# Fitting a helical minibinder to Cmr5

How can a small helical protein cover exposed hydrocarbon while satisfying the polar groups around it? That is the problem posed by this site on Cmr5, a type III-B CRISPR module-associated protein from Clostridium. Leucines, alanines and a phenylalanine lie among serines, a histidine and charged side chains, and a 71-residue minibinder has to accommodate them all.

Target sequence: MNKREIEKQIPIAIDLIDEFMKIKKFLKKDDEDDEKKLKEIPKEYKGYISNFGASIIQSGLLSTVAFFEANDAKSKSDKQVLMELILRVIDTYNGKKLEWKKKSPFLHYILENNNKQTEEVVINAAIAVKLAMRVFKFTENSES

Starting binder: NNSSDAIFQLNRQIAMLEKILQPKAAKLKRVIAKGDDEDDEEEIESLKDQIKFISEVLENMREVLEEYQSQ

Here is the predicted structure of the unmutated complex.
Amino acid sequence: MNKREIEKQIPIAIDLIDEFMKIKKFLKKDDEDDEKKLKEIPKEYKGYISNFGASIIQSGLLSTVAFFEANDAKSKSDKQVLMELILRVIDTYNGKKLEWKKKSPFLHYILENNNKQTEEVVINAAIAVKLAMRVFKFTENSES
Amino acid sequence: NNSSDAIFQLNRQIAMLEKILQPKAAKLKRVIAKGDDEDDEEEIESLKDQIKFISEVLENMREVLEEYQSQ
Repeated sequence: MNKREIEKQIPIAIDLIDEFMKIKKFLKKDDEDDEKKLKEIPKEYKGYISNFGASIIQSGLLSTVAFFEANDAKSKSDKQVLMELILRVIDTYNGKKLEWKKKSPFLHYILENNNKQTEEVVINAAIAVKLAMRVFKFTENSES
Repeated sequence: NNSSDAIFQLNRQIAMLEKILQPKAAKLKRVIAKGDDEDDEEEIESLKDQIKFISEVLENMREVLEEYQSQ
């Protein structure tokens, strides 16, 4: 990982998280009428971003991205939202040159950029997102 | 070309994950068939979690593989 590269991506990640809040990407259907949650990041995202990084080390980049982007029939969207956020940070930092696929865009990115630099790029962006999330308020545990 | 490389990578990974999945599925069936032991419950849940993880990865990889093959 590269501390200077990560620091350059934190402002980008903050802007993108703010955008995701404005377009309600984080919001779950059950929370649509809760104004407090409109301005918060779901608490689960702390675990998801940490698990993403750990899984790359343990299981490799390709398998991790395939898992987090998996299209669950019941719309387990939080992991997919996180994958979109990280990929948008990568894309924005590199000048918005990515050709976005409608299905599994991150997995396509990994397959089409199969080199050693790609893992470092992804890890740096994920760390920037993790740090950027600390600027925002997280939801409290509101379920059981 | 990029499509041929992606297909090769996906097929290789799918084959590897299938080789890992098969023994776990077989072990789960054997542990369930032995009966209702308290120690078996923890092993059963662990095997189910591992199988679920690998199965979800395989499903996503197969979907993307089909996209590349249809180009």

Nothing here has been tested in an assay, and all structures and effects on binding are a model's predictions. Each mutant carries one replacement in the binder and is compared with the current lead, which at first is the starting design.

## The end of helix 2, beside the target's His108

Y68W is predicted to bind worse. In the current lead, the binder's Tyr68 rests against the target's His108 and hydrogen-bonds to its Glu112. Tryptophan is also aromatic, but it is bulkier and has no hydroxyl, so it may be unable to serve both partners. The mutant cannot be placed reliably on the target, which leaves that explanation tentative. Tyr68 stays.

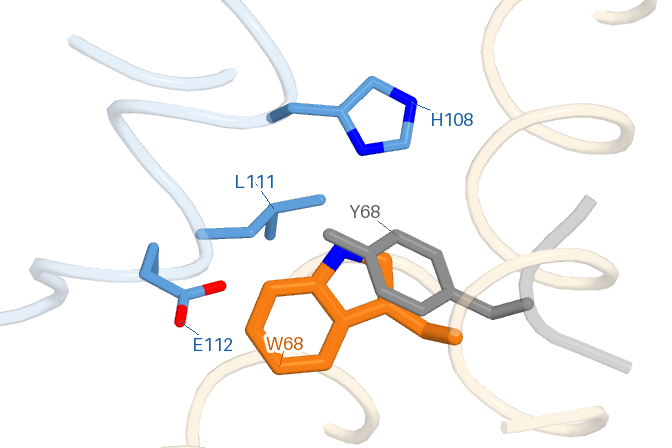
Y68W beside the target's His108, Leu111 and Glu112, with the old side chain in gray, the new one in orange and target residues in blue. Throughout, dashed lines are the polar contacts of just the one model drawn; some don't hold up in repeat predictions, and the text doesn't count them.

With E67H, computed binding is essentially unchanged. The binder's Glu67 hydrogen-bonds to the target's His108, whereas the new histidine simply lies against it, and the binder's Tyr68 loses its own contact with that ring. The new packing may roughly offset what is given up. With no gain to carry forward, the current lead keeps Glu67.

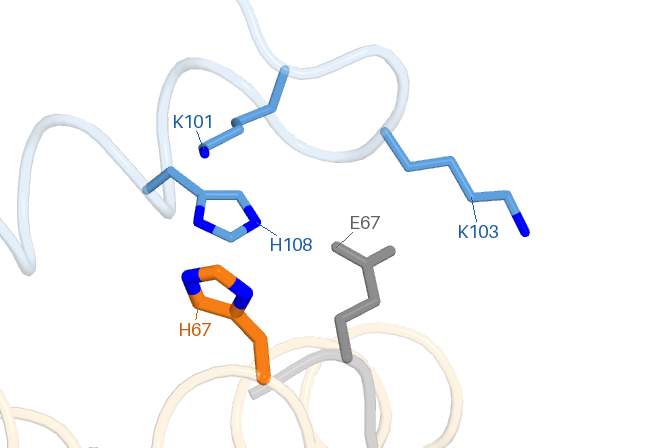
E67H with the target's Lys101, Lys103 and His108.

## Around the target's Leu107 and Leu111

The predicted effect of L10N is negative. Leu10, on helix 1 of the binder, meets the target's Leu111 in a contact between two hydrocarbon side chains. Asparagine is shorter and brings an amide that needs hydrogen-bond partners, which a leucine side chain cannot supply. That mismatch is a likely cause, although the model offers no dependable arrangement for the mutant complex.

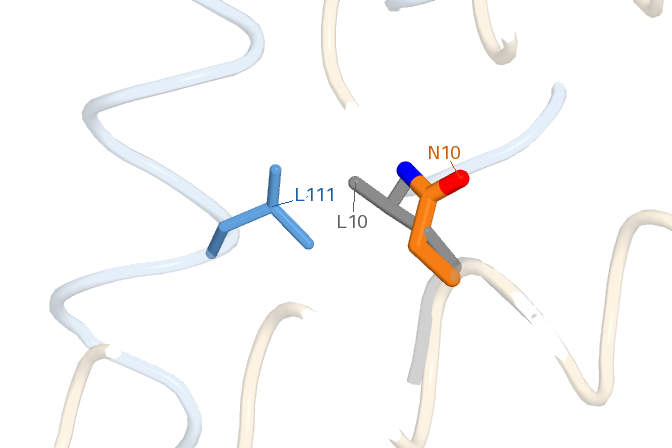
L10N laid onto the earlier design's pose, next to the target's Leu111.

V64N is inferior by the score. The binder's Val64, on helix 2, sits against the target's Leu107 and His108. Asparagine replaces its compact, mostly nonpolar branch with an amide of a different shape. The mutant's position on the target is uncertain, so its contacts cannot show whether shape or polarity matters more.

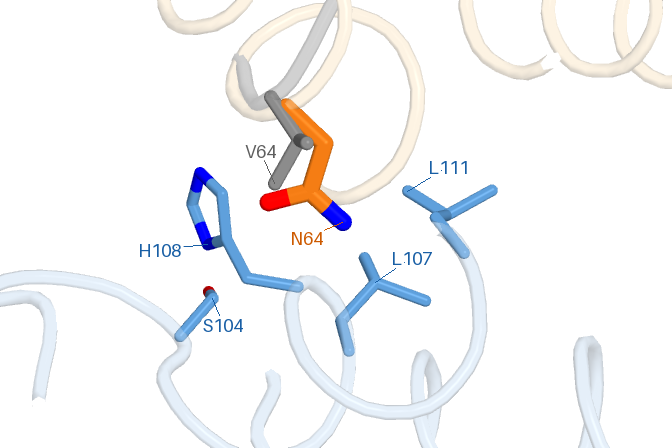
V64N laid onto the earlier design's pose, among the target's Ser104, Leu107, His108 and Leu111.

For V64L, computed binding goes down, and again no trustworthy complex emerges. Leucine is hydrophobic like valine, so hydrophobicity alone does not seem to be enough beside the target's Leu107 and His108. It branches one carbon farther from the backbone and reaches farther out, possibly into space that the target already occupies. Val64 is retained.

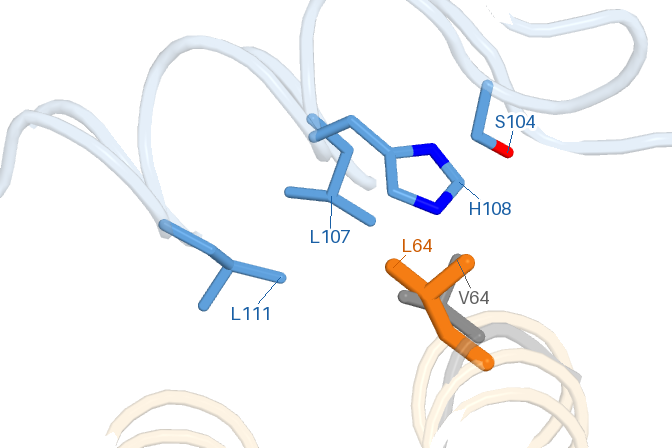
V64L with the target's Ser104, Leu107, His108 and Leu111.

Back on helix 1, L10Q is predicted to bind worse. Glutamine has more reach than asparagine, but it still ends in a polar amide where the current lead presents hydrocarbon to the target's Leu111. The model cannot settle on a binding geometry. Together, the two amides suggest that extra length does not compensate for polarity at this position.

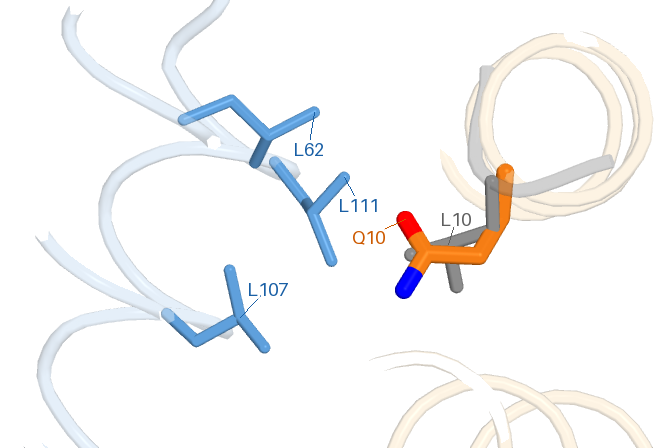
L10Q laid onto the earlier design's pose, near the target's Leu62, Leu107 and Leu111.

L10V has a negative predicted effect, and its placement is also unreliable. Valine preserves the nonpolar character of the binder's Leu10, but it is shorter and less favorable in a helix, and it may fall short of the target's Leu111. A reading that fits all three replacements is that position 10 needs both leucine's reach and its hydrocarbon surface. Leu10 remains.

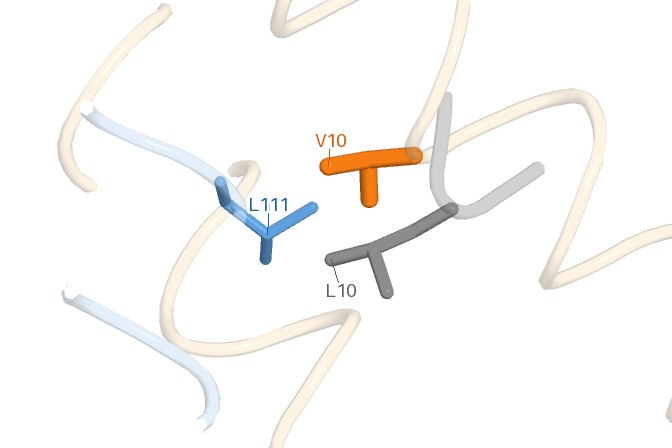
L10V opposite the target's Leu111.

## Polar side chains at the interface

Q9E is superior by the score. The binder's Gln9 only grazes the target's Leu111 and Asn114, while Glu9 makes fuller contact with Leu111. The methylene groups of glutamate can lie against a leucine while the carboxylate stays in water, which may be what happens here. No salt bridge appears, so the contacts do not explain why the charge itself should help. Q9E is carried forward in the current lead.

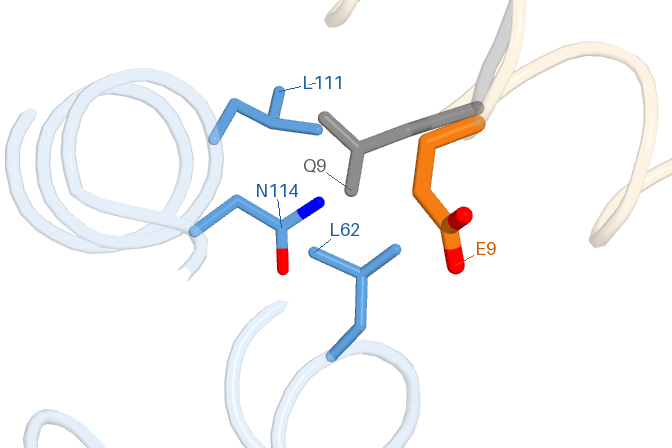
Q9E with the target's Leu62, Leu111 and Asn114.

One helical turn along, Q13E is predicted to bind worse. The binder's Gln13 lies against the target's Leu62. Glu13 keeps that contact and adds a hydrogen bond to the target's Ser63, while the binder's Glu56 loses touch with the target's Phe67. Partly burying a charge beside a leucine may cost more than the hydrogen bond returns. The same chemical swap can thus go in opposite directions at nearby positions, and Gln13 is kept.

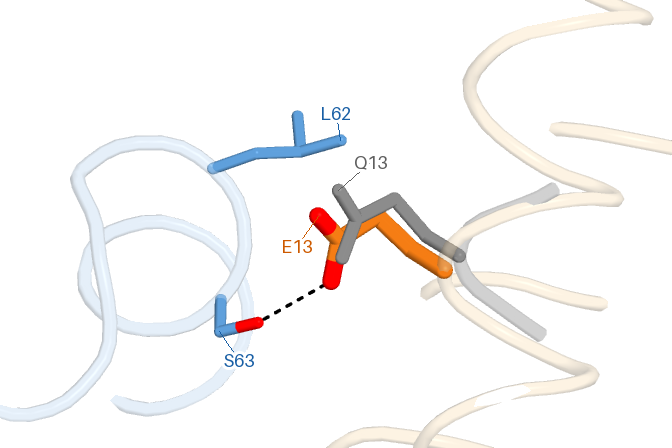
Q13E beside the target's Leu62 and Ser63.

On helix 2, computed binding goes down with E63R. The binder's Glu63 forms a salt bridge with Lys103, in a loop of the target. Arginine reverses the charge, removing that attraction and presumably putting two positive groups near each other. The mutant has no reliably modelled position, so the repulsion is an inference. Glu63 stays.

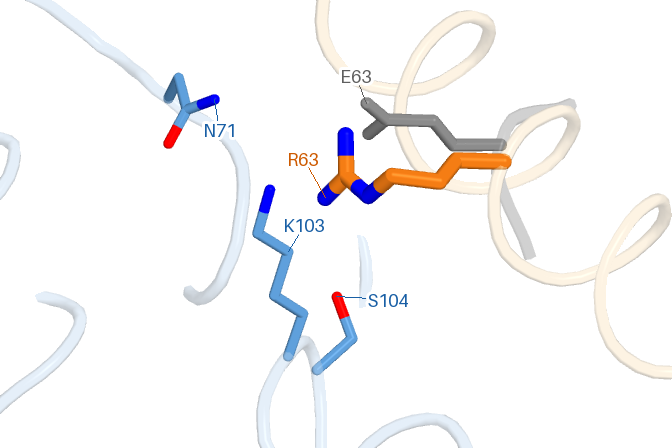
E63R with the target's Asn71, Lys103 and Ser104.

## The surface from the target's Leu62 to Phe67

E56L is predicted to bind far better. Glu56, on the binder's helix 2, lies against the target's Phe67, placing a carboxylate near an aromatic ring. Leu56 keeps the contact with Phe67 and extends to the target's Ala70 and Asp72. Leucine probably covers the ring and the alanine methyl group more effectively, without the cost of stripping water from a charge. Removing an acid from the neighborhood of Asp72 may help too. The current lead now carries Q9E+E56L.

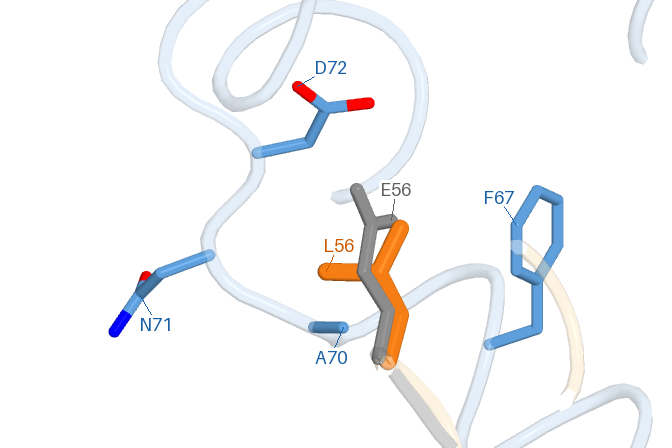
E56L among the target's Phe67, Ala70, Asn71 and Asp72.

F53L is inferior by the score. In the current lead, the binder's Phe53 spans the target's Ser59, Ser63 and Phe67, whereas Leu53 reaches only Phe67. Along helix 2, Leu56 parts from the target's Phe67, Val57 parts from its Ser63, and Asn60 loses a hydrogen bond to the backbone of its Ala66.

Helix 1 gains contacts in exchange, with the binder's Ala6, Glu9 and Leu17 meeting the target's Leu111, Leu62 and Phe67, respectively. The pattern suggests that the broad ring helps seat helix 2, and that the binder shifts to a less favorable position without it. Phe53 is retained.

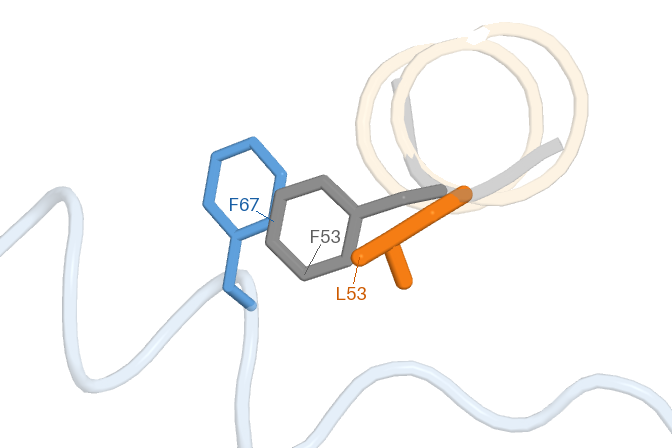
F53L beside the target's Phe67, with the old binder laid onto the new pose.

With M61V, computed binding goes down sharply. The long, flexible side chain of the binder's Met61 lies against the target's Leu62 and Ala66. Valine makes only glancing contact with the target's Ala66 and Leu107, and probably leaves a gap.

The changes spread beyond this position. The binder's Phe53 leaves the target's Ser59 and Ser63, and its Glu9 leaves the target's Leu111. New contacts from the binder's Ala6, Gln13 and Leu17 to the target's Leu111, Ser63 and Phe67, respectively, apparently do not make up the loss. Met61 stays.

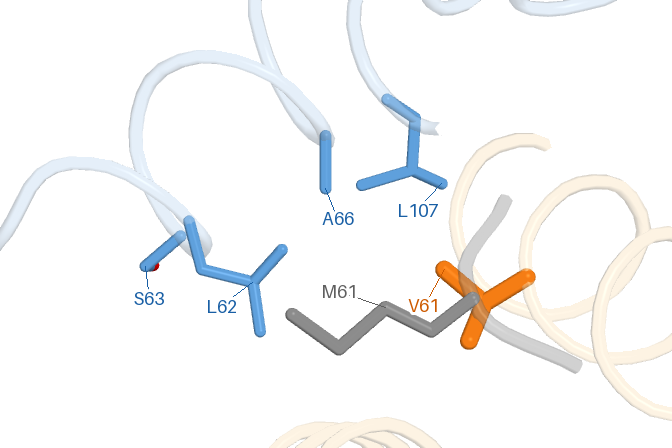
M61V with the target's Leu62, Ser63, Ala66 and Leu107.

## Along helix 2, from position 57 to position 64

V64T is about level by the score. The binder's Val64 touches the target's Leu107 and His108, while threonine keeps only Leu107. Elsewhere, the binder's Glu9 gains contact with the target's Leu62. Threonine has nearly the shape of valine, with a hydroxyl in place of one methyl group. Set beside the asparagine and leucine results, this suggests that position 64 favors a small side chain branched next to the backbone and tolerates some polarity. The current lead keeps valine.

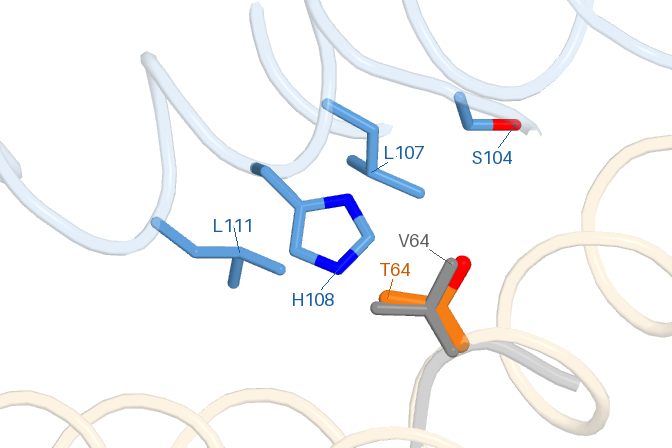
V64T among the target's Ser104, Leu107, His108 and Leu111.

The predicted effect of V57Y is strongly negative. The binder's Val57 sits against the target's Ser63, Ala66 and Phe67, where the two proteins approach closely. A tyrosine ring needs much more room and could hold them apart. Crowding is plausible but remains an inference, because the mutant yields no credible bound arrangement. The replacement is dropped.

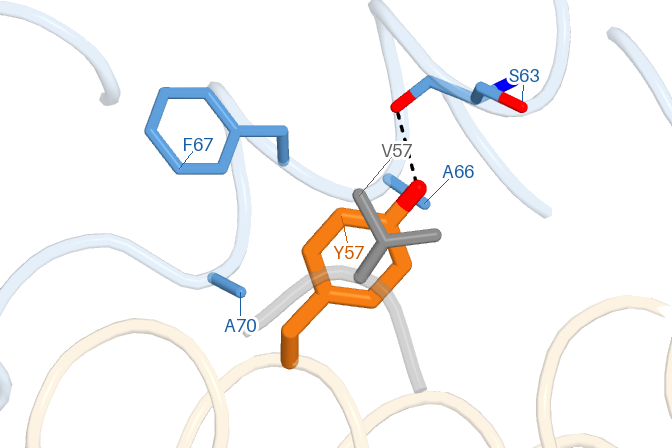
V57Y with the target's Ser63, Ala66, Phe67 and Ala70.

M61Q is predicted to bind far worse. Glutamine is close to methionine in length, yet it only skims the target's Leu62, Ser63, Ala66 and Leu107, where Met61 rests firmly on Leu62 and Ala66. The binder's Val57 also loses contact with the target's Ala66. Valine offers hydrophobicity without reach and glutamine offers reach with a polar tip, so position 61 appears to need length and nonpolar character together. Methionine remains.

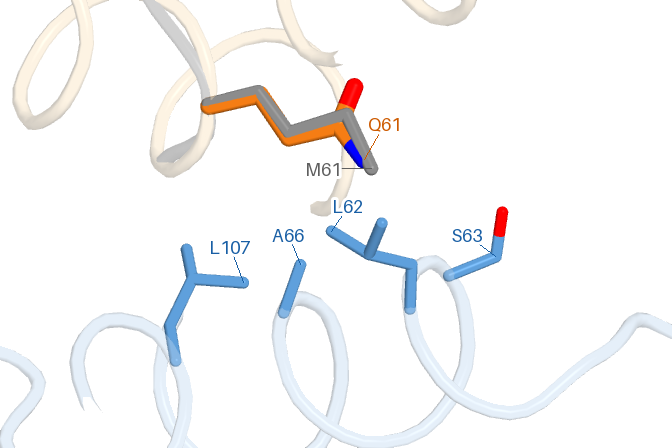
M61Q beside the target's Leu62, Ser63, Ala66 and Leu107.

With V57A, computed binding goes up. Alanine keeps valine's contacts with the target's Ala66 and Phe67 but gives up its Ser63. Meanwhile, the binder's Gln13 gains a hydrogen bond to that serine, its Phe53 reaches the target's Thr64, and its Ala6 meets the target's Leu111. A smaller side chain may let both helices settle more snugly, which would also fit the result with tyrosine. Alanine's preference for helices could contribute as well. V57A is carried forward.

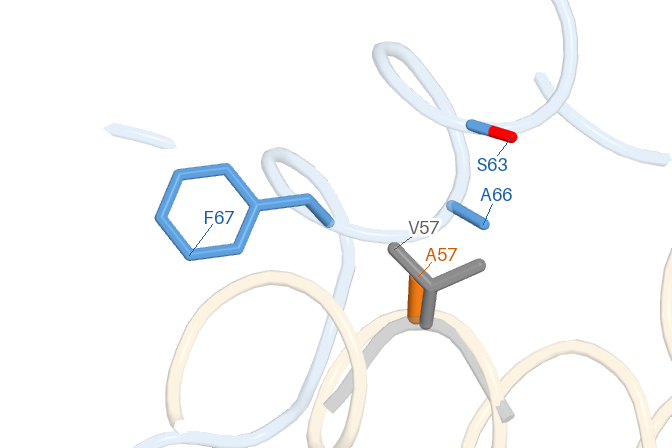
V57A with the target's Ser63, Ala66 and Phe67.

## What this surface asks of a binder

The best design overall is Q9E+E56L+V57A. It is predicted to bind far better than the starting design, and its interface is modelled with confidence.

Final binder: NNSSDAIFELNRQIAMLEKILQPKAAKLKRVIAKGDDEDDEEEIESLKDQIKFISLALENMREVLEEYQSQ

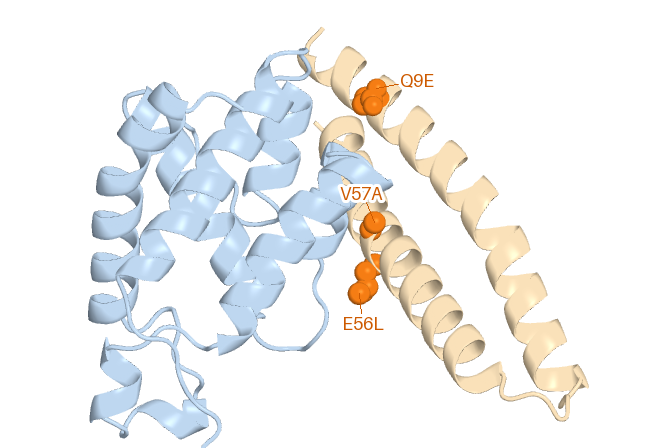
The whole final complex, with the target in pale blue, the binder in pale orange and the side chains that differ from the start as orange spheres.

The predictions favor a nonpolar core with side chains sized to their positions. Around the target's Phe67, the binder does best with a broad aromatic ring at 53, leucine at 56 and a small alanine at 57. The long, nonpolar Met61 covers the target's Leu62, Ser63 and Ala66. Leucine at 10 suits the target's Leu111, and a compact valine or threonine at 64 suits its Leu107.

Around this core, the predictions favor the binder's Glu9 beside the target's Leu111, a neutral Gln13 near its Leu62 and Ser63, and Tyr68 against its His108 and Glu112. Position 63 prefers glutamate to arginine, although its initial salt bridge with the target's Lys103 is not among the final contacts. Position 67 accepts glutamate or histidine. The binder's Asn60 hydrogen-bonds to the target's Ser104 and Ala66 backbone, and its Lys52 pairs with the target's Asp72, but neither is varied, so their contributions are untested.

The changes to avoid, by these predictions, are extra bulk at binder positions 57, 64 and 68, shorter side chains at 10, 53 and 61, amides at 10, 61 and 64, acids at 13 and 56, and a positive charge at 63.